# Designing a minibinder against a DUF1798 family protein

A methionine lies exposed on a helix of the target, a DUF1798 family protein from Bacillaceae, offering a flexible, oily side chain among polar and charged neighbours. Our starting design, a helical minibinder of 64 residues, lays its third helix across it.

Target sequence: MEKHKLKELTEQLYKYNNEAHETFLNHRETGEKGDFFLEVKPFADQIKIICDEWEPLAVKWALQEKPKNLHPMQICNTAENIQMVSIRAFFPESSLKRFISHIQSIDFILRRMLEELDRE

Starting binder sequence: QSLSDLLWDPEMDELYAAYASGEGEVSSEAIRAYRARNREILKLFRESETAEEFKEALEEFLSQ

This is the structural model for those sequences.
């Protein structure tokens, strides 16, 4: 049951990371600002809610199952990083390269987790 | 200065992305500083109700 919940939450974060990427590209193309209260906060708050449940389950899983090359520190870093990109996605003026790099780092960890969870 | 400029630390963001992917070495001190900065930014974001409020809080924090 815990592992099934962990997989579900990981899939949600994977989807939200893609949504953050798409949000960034859309705002960069249009030049339009996102409304802080109606757009930025709800998006960022939703991701925080998922991370608050996901991170302790993921850390516990990593400590117990010891998946190859997936350490608790990387999981904690990913939870923080996805929360940061969820905000930064709405303020795209200065750093396409840096934003994409963070998206890719998050994607890498989440894909690795899903691969490991699928083997079990 | 825009919120975009305040939210990004170009040197640390690039270095952290390389660290997270495993492609480079980053000192433990640098990573701890980057994470502490991010945690404070997230706290300030959660405490703010408007973009102006967030921007002012962020400007004050980063000037220290």
């Amino acid at each position: 049951m815990e592992k099934h919940k962990l997989k579900e939450l990981t899939e949600q974060l994977y989807k939200y990371n893609n949504e953050a990427h798409e949000t960034f590209l859309n705002h960069r193309e249009t030049g339009e600002k996102g409304d802080f209260f109606l757009e930025v906060k709800p998006f960022a708050d939703q991701i925080k809610i998922i991370c608050d449940e996901w991170e302790p389950l993921a850390v516990k899983w990593a400590l117990q199952e010891k998946p190859k090359n997936l350490h608790p520190m990387q999981i904690c870093n990913t939870a923080e990083n996805i929360q940061m990109v969820s905000i930064r996605a709405f303020f795209p003026e200065s750093s396409l390269k840096r934003f994409i790099s963070h998206i890719q780092s998050i994607d890498f960890i989440l894909r690795r987790m899903l691969e490991e969870l699928d083997r079990e | 200065q825009s919120l975009s400029d305040l939210l990004w630390d170009p040197e640390m963001d690039e270095l952290y992305a390389a660290y997270a992917s495993g492609e480079g070495e980053v000192s433990s001190e640098a990573i701890r500083a980057y994470r502490a900065r991010n945690r404070e930014i997230l706290k300030l974001f959660r405490e703010s109700e408007t973009a102006e409020e967030f921007k002012e809080a962020l400007e004050e924090f980063l000037s220290q």

The methionine is the target's M84, covered by binder residues N38, I41 and L42. Further along, the binder's F45 nestles among the target's F36, V40, K41, A44 and I87, while the binder's first helix meets the target loop carrying F91, E93 and S94.

All structures and binding changes here come from a computer model judging predicted interfaces, and none is measured. Each trial makes one or more swaps in the parent sequence, meaning the best binder so far.

1. Problem: What does I41Y do in the binder's third helix? Solution: Predicted affinity is about unchanged, and the parent sequence keeps I41. Isoleucine and tyrosine both lean on the target's M84. Elsewhere, the binder's Y19 and Y34 pick up contacts with the target's N77 and N81, respectively, to no evident benefit. The position seems to have room for a ring without needing one.

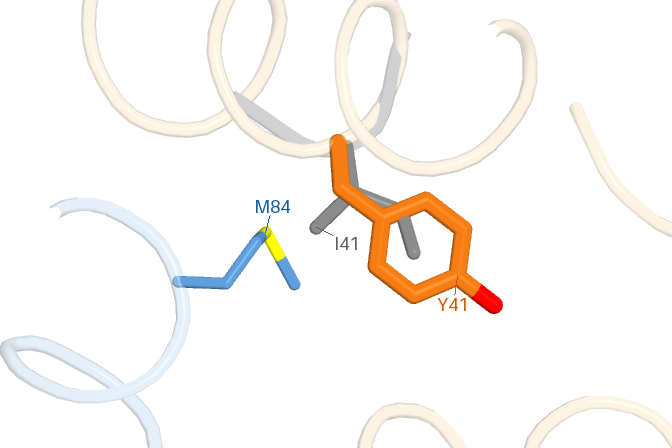
I41Y beside the target's M84, with the old side chain in gray, the new one in orange and the target's residue in blue. Throughout, dashed lines are the polar contacts of just the one model drawn; the text counts only contacts that most of the models share.

2. Problem: How does E14D, in the second helix, affect the design? Solution: It is predicted to boost binding, and D14 joins the parent sequence. The glutamate has no steady partner, whereas the aspartate forms a salt bridge with the target's R98. Both are negative, so the difference probably lies in geometry, with the shorter side chain holding its charge where the arginine can meet it.

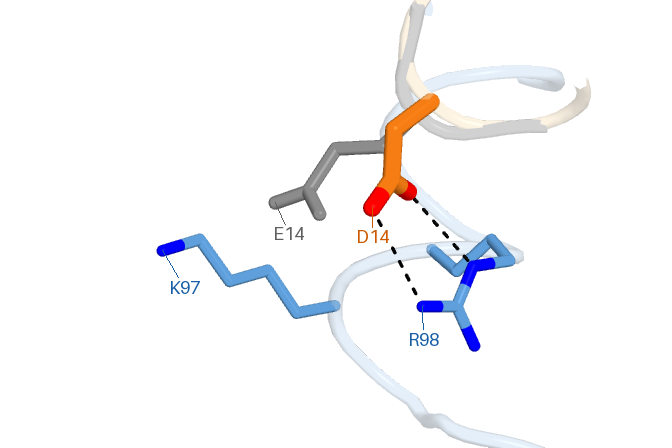
E14D with the target's K97 and R98.

3. Problem: What happens with R46H, late in the third helix? Solution: Predicted affinity decreases, so R46 stays. The arginine lies against the target's K48 despite their like charges, and its backbone hydrogen bonds to the target's K41. Histidine still touches K48 but trades that bond for one to the target's D45, while the binder's W8 loses its bond to the target's S94. The exchange appears to be a poor one.

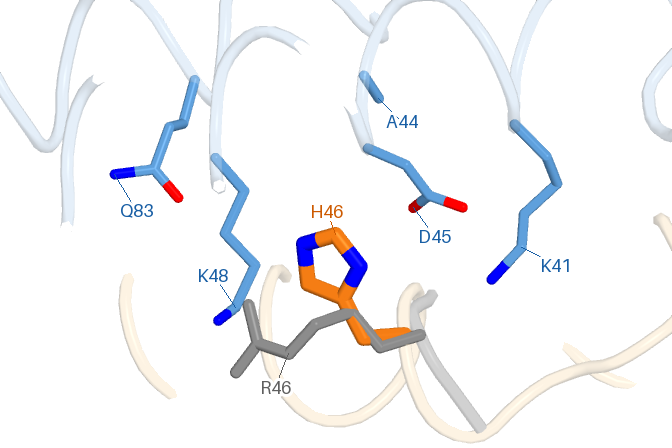
R46H among the target's K41, A44, D45, K48 and Q83.

4. Problem: How does the second helix respond to Y16W? Solution: The variant is less likely to bind, by the model, and is set aside. Tyrosine hydrogen bonds to the target's E80 and the backbone of its N77. Tryptophan stays against the target's N77 and N81 and reaches H102, but makes neither bond. The larger ring apparently cannot repay the loss on this polar surface.

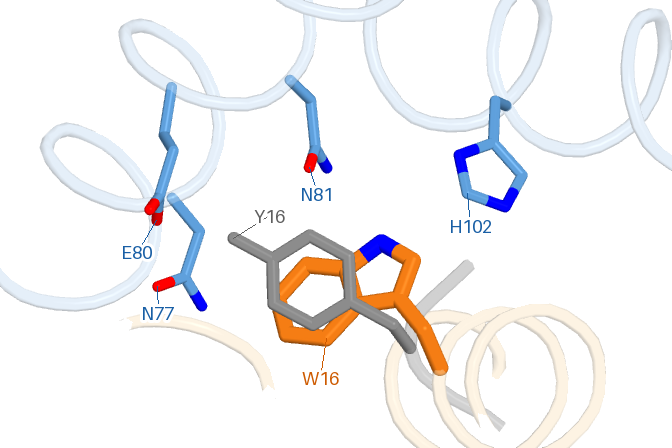
Y16W with the target's N77, E80, N81 and H102.

5. Problem: What comes of A51E in the fourth helix? Solution: Predicted affinity holds level, and the swap is not adopted here. Glutamate preserves alanine's contact with the target's F36 and adds a salt bridge to K33 in the same loop. Charge pairs exposed to water often bring little net gain, which may be the case here.

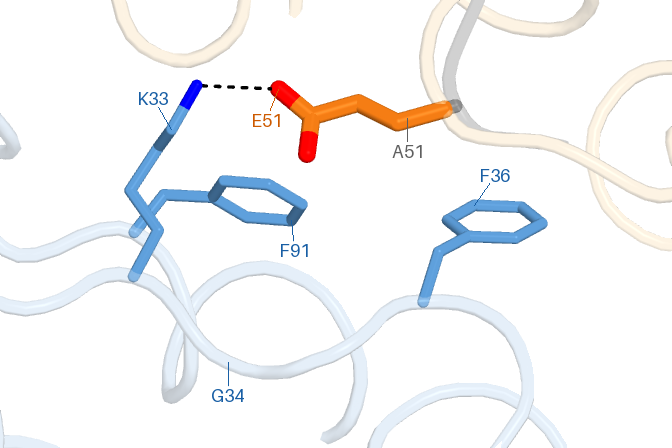
A51E near the target's K33, G34, F36 and F91.

6. Problem: What does reversing a charge with R46D do? Solution: It is predicted to diminish binding, and the parent sequence stands. The backbone bond to the target's K41 survives, but aspartate leaves the target's K48 and puts a negative charge near its D45. Repulsion may contribute, though histidine's setback suggests that arginine's long side chain also suits this spot.

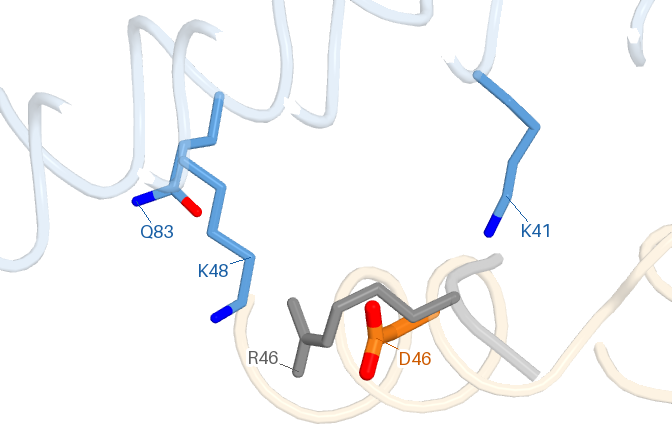
R46D with the target's K41, K48 and Q83.

7. Problem: How does S4Y, in the first helix, fare? Solution: Predicted affinity decreases sharply, and the swap is dropped. Serine sits against the target's E93 and hydrogen bonds to the backbone of S94. Tyrosine touches both and bonds to the backbone of the target's S95 instead. These contacts do not explain so large a fall, although a bulky ring may disturb how the helix meets the loop.

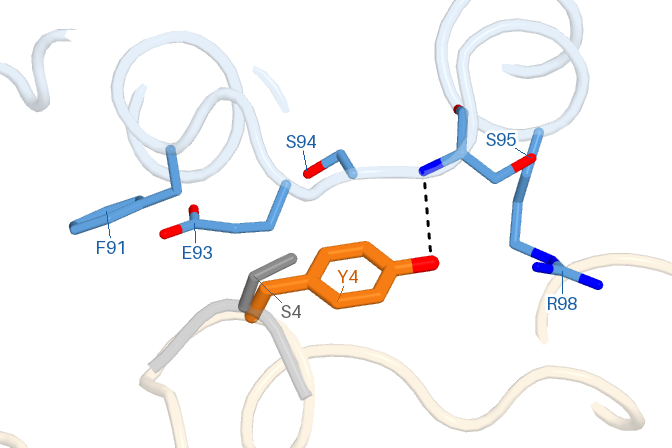
S4Y beside the target's F91, E93, S94, S95 and R98.

8. Problem: What about S4G at the same position? Solution: The design is about as likely to bind as before, by the model, so serine stays for now. The bond to the target's S94 goes, but the glycine backbone and the binder's S2 both hydrogen bond to the target's E93. The serine side chain therefore looks dispensable.

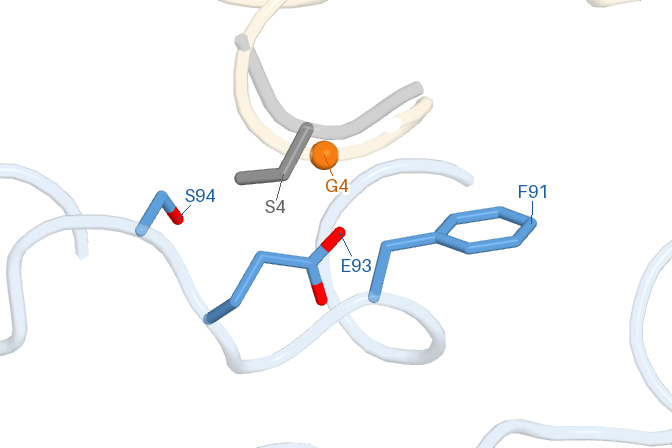
S4G with the target's F91, E93 and S94.

9. Problem: What does N38V/L42I/F54W do across the third and fourth helices? Solution: The set is predicted to diminish binding greatly and is discarded. V38 keeps the target's M84 but loses asparagine's hydrogen bond to E80, and I42 keeps the target's Q83 but lets go of M84. W54 extends from the target's F36 to I87 and F91. Valine and isoleucine branch close to the backbone and may fit this helix poorly, but no swap can be blamed individually.

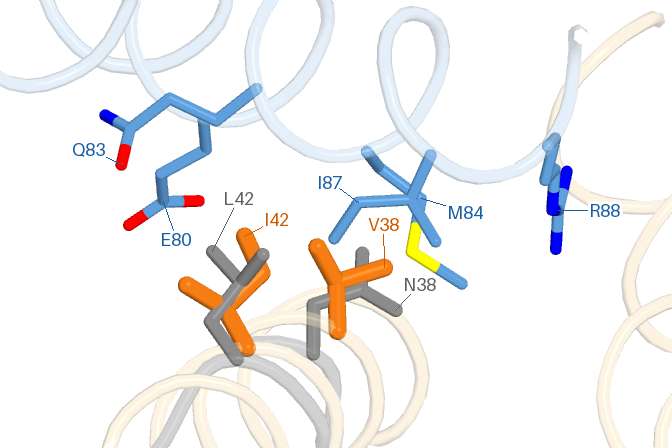
L42I and N38V facing the target's E80, Q83, M84, I87 and R88.

10. Problem: What follows from L7E/A17V/R39K, spread over three helices? Solution: The variant is far less likely to bind, by the model, and none of it is kept. L7 rests on the target's R88 and F91, whereas E7 only grazes the target's S95. V17 lacks alanine's backbone bond to the target's S105, and position 39 hardly reaches the target's E80 either way. Losing leucine's hydrophobic contact is a plausible cause, though it is not isolated.

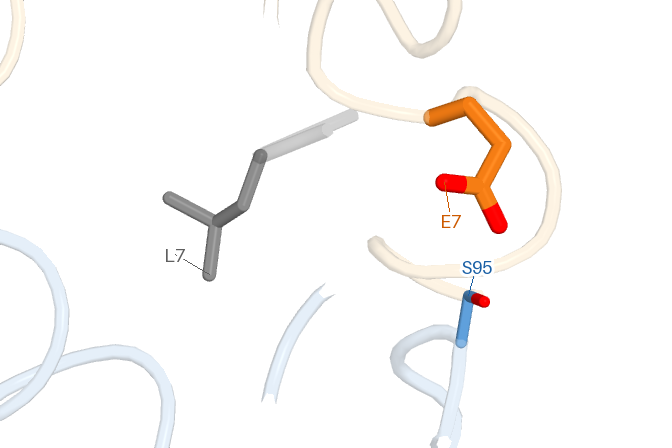
L7E near the target's S95, with the old binder laid onto the new pose.

11. Problem: What is the effect of D14W? Solution: Predicted affinity decreases, and D14 remains. Tryptophan lies along the target's K97 and R98 but cannot make aspartate's salt bridge to R98. Even with a new hydrogen bond from the binder's S4 to the target's S94, this positive patch seems better served by a small acid than by a large ring.

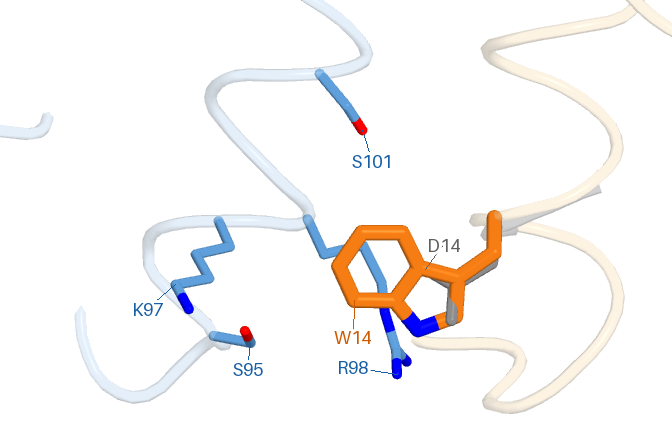
D14W with the target's S95, K97, R98 and S101.

12. Problem: How does L3I/D14N/S21M, in the first two helices, compare? Solution: Predicted affinity scarcely moves, leaving the parent sequence as it is. I3 takes over leucine's contact with the target's F91. M21 stays against the target's S105 and F108 without serine's backbone bonds, and N14 merely brushes the target's R98. Either other changes offset the lost salt bridge, such as the binder's F54 reaching the target's I87, or a short polar residue at 14 suffices.

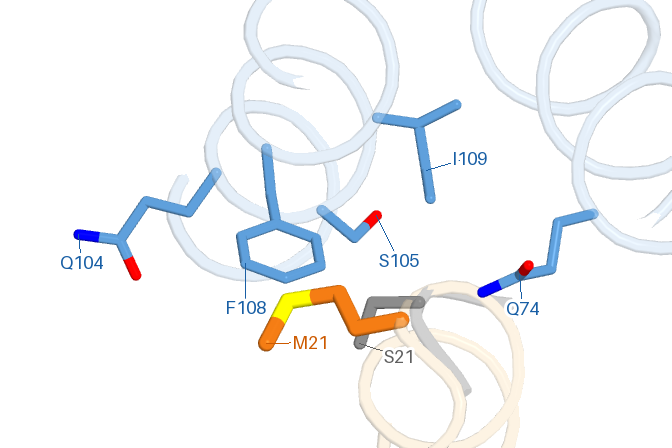
S21M among the target's Q74, Q104, S105, F108 and I109.

13. Problem: What does L42E do in the middle of the third helix? Solution: It is predicted to diminish binding, so leucine is retained. L42 covers the target's Q83 and M84. Glutamate still meets M84 but sits close to the target's negative E80, and the binder's R35 loses its salt bridge to that residue. The added charge likely upsets a neighbouring pair as well as its own site.

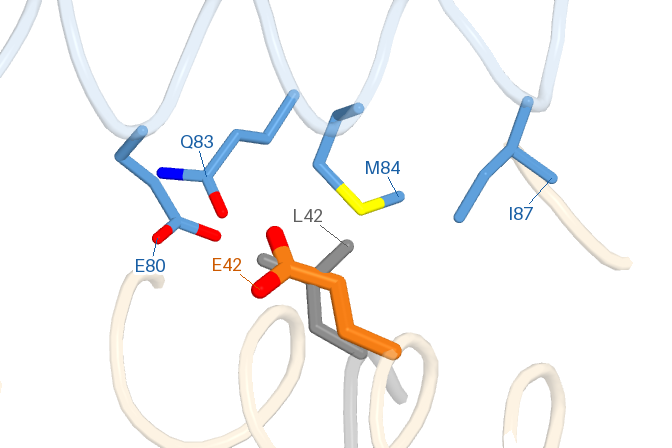
L42E with the target's E80, Q83, M84 and I87.

14. Problem: Where does W8T/Y16L/N38F take the design? Solution: Predicted affinity decreases steeply, and the swaps are left behind. From the binder's first loop, W8 spreads over the target's R88, S94, R98, F99 and H102, while threonine only hydrogen bonds to R88. L16 and F38 each give up a hydrogen bond to the target's E80. That echoes Y16W and suggests the polar contacts matter, but the three effects cannot be separated.

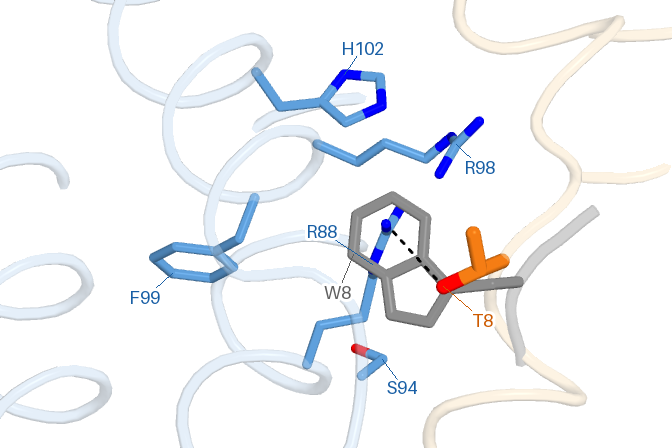
W8T beside the target's R88, S94, R98, F99 and H102.

15. Problem: What does W8E do by itself? Solution: It is predicted to leave binding much the same, and W8 stays for now. Glutamate abandons most of tryptophan's footprint, touching the target's S94 and bonding to the backbone of S95, while the binder's S4 gains a bond to S94. For all its contacts, the big ring appears replaceable.

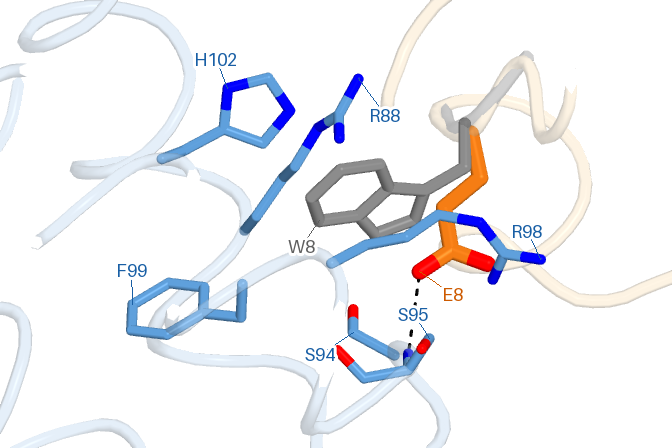
W8E with the target's R88, S94, S95, R98, F99 and H102.

16. Problem: How does L7F/A20L/R35E turn out? Solution: The design is much less likely to bind, by the model, and is not carried forward. F7 shifts from the target's F91 toward M84 and I87, losing the backbone bond to R88. L20 settles on the target's N77 and S105, which alanine only skims. E35 replaces a salt bridge to the target's E80 with a like-charge pairing. Both that repulsion and the shift at 7 are reasonable suspects.

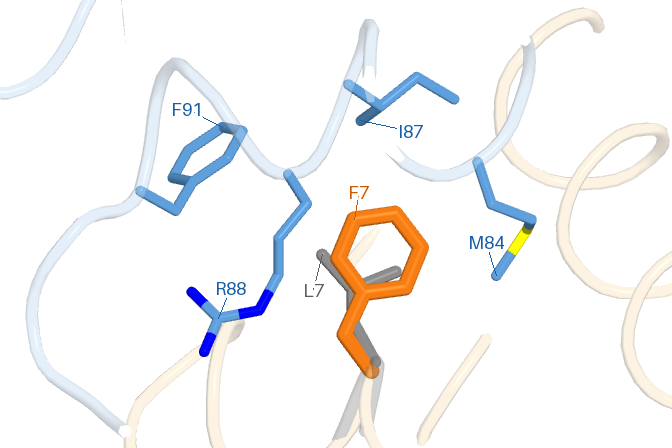
L7F among the target's M84, I87, R88 and F91.

17. Problem: What results from S4E/Y19F/L42H? Solution: Predicted affinity decreases by a wide margin, and the parent sequence is unchanged. Beforehand, S4 meets the target's E93 and S94, Y19 lightly touches its M73 and N77, and L42 covers its Q83 and M84. The model cannot place the variant reliably, so there are no new contacts to explain the result.

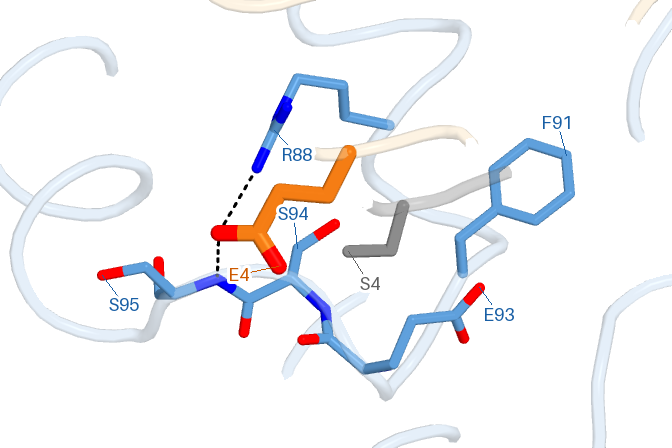
S4E with the target's R88, F91, E93, S94 and S95.

18. Problem: What does the combination S4G/W8I/A51E do? Solution: It is predicted to boost binding greatly, and all three swaps enter the parent sequence. G4 only skims the target's F91 and E93, I8 tucks against the target's E93 and S94, and E51 bridges to the target's K33 while touching F36. The binder's S2, D13 and Y34 gain hydrogen bonds to the target's E93, H102 and N81, respectively. The binder's L7 loses its backbone bond to the target's R88, but the binder's positive R37 no longer crowds that arginine. S4G and A51E are each neutral alone and W8I is untested alone, so the gain could reflect isoleucine or a joint resettling of the interface.

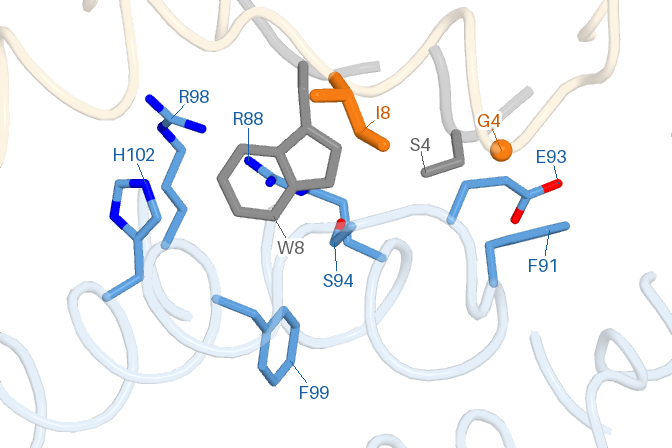
W8I and S4G beside the target's R88, F91, E93, S94, R98, F99 and H102.

19. Problem: How does A17Y/L42R/F45L affect this parent sequence? Solution: It is predicted to diminish binding severely and is rejected. Y17 reaches the target's S101 and H102, and R42 adds a salt bridge to the target's E80. L45, however, loses phenylalanine's contacts with the target's V40 and A44 and its backbone bond to K41, and the binder's I8 and P10 lose contacts too. An underfilled hydrophobic patch may be responsible, though F45L is not tested separately.

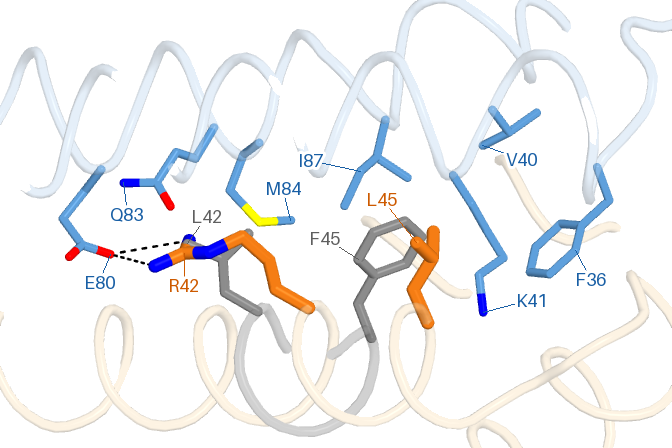
F45L and L42R with the target's F36, V40, K41, E80, Q83, M84 and I87.

The best design overall comes from trial 18 and carries S4G/W8I/E14D/A51E. By the model, it is far more likely to bind than the starting design, and its interface is predicted with confidence.

Final binder sequence: QSLGDLLIDPEMDDLYAAYASGEGEVSSEAIRAYRARNREILKLFRESETEEEFKEALEEFLSQ

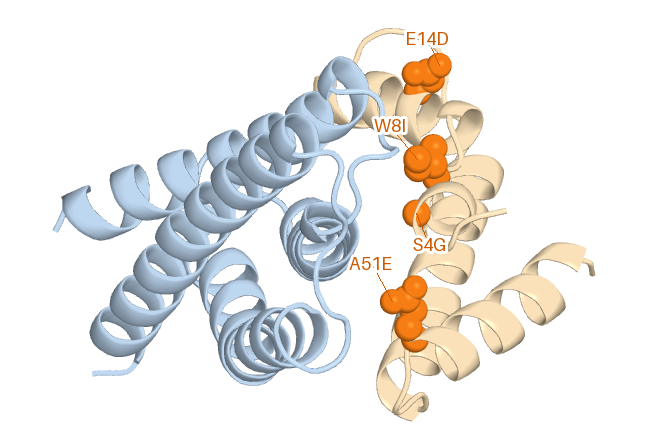
The whole final complex, with the target in pale blue, the binder in pale orange and the side chains that differ from the start as orange spheres.

So what does this target want from a binder? The predictions favor hydrophobic side chains over its exposed oily residues: binder I41 and L42 on the target's M84, binder F45 in the patch between the target's F36 and I87, binder F54 on F36, and binder L3 and L7 on the target's F91. Leucine at 42 has support from a single swap, while the case for L7 and F45 rests on contacts and combined swaps.

Around that core, they favor polar partners matched to the target. On the binder, that means aspartates at 13 and 14 for the target's R88 and R98, a hydrogen-bonding tyrosine at 16 by the target's N77 and N81, arginine at 35 opposite the target's E80, and arginine at 46. Glycine at 4, isoleucine at 8 and glutamate at 51 are favored as a set against the target's loops.

The predictions argue against a bulky ring at binder position 4, tryptophan at 14 or 16, histidine at 46, and acids placed beside the target's E80 or D45. They also counsel against adding contacts for their own sake, since larger side chains here often touch more of the target without raising predicted affinity.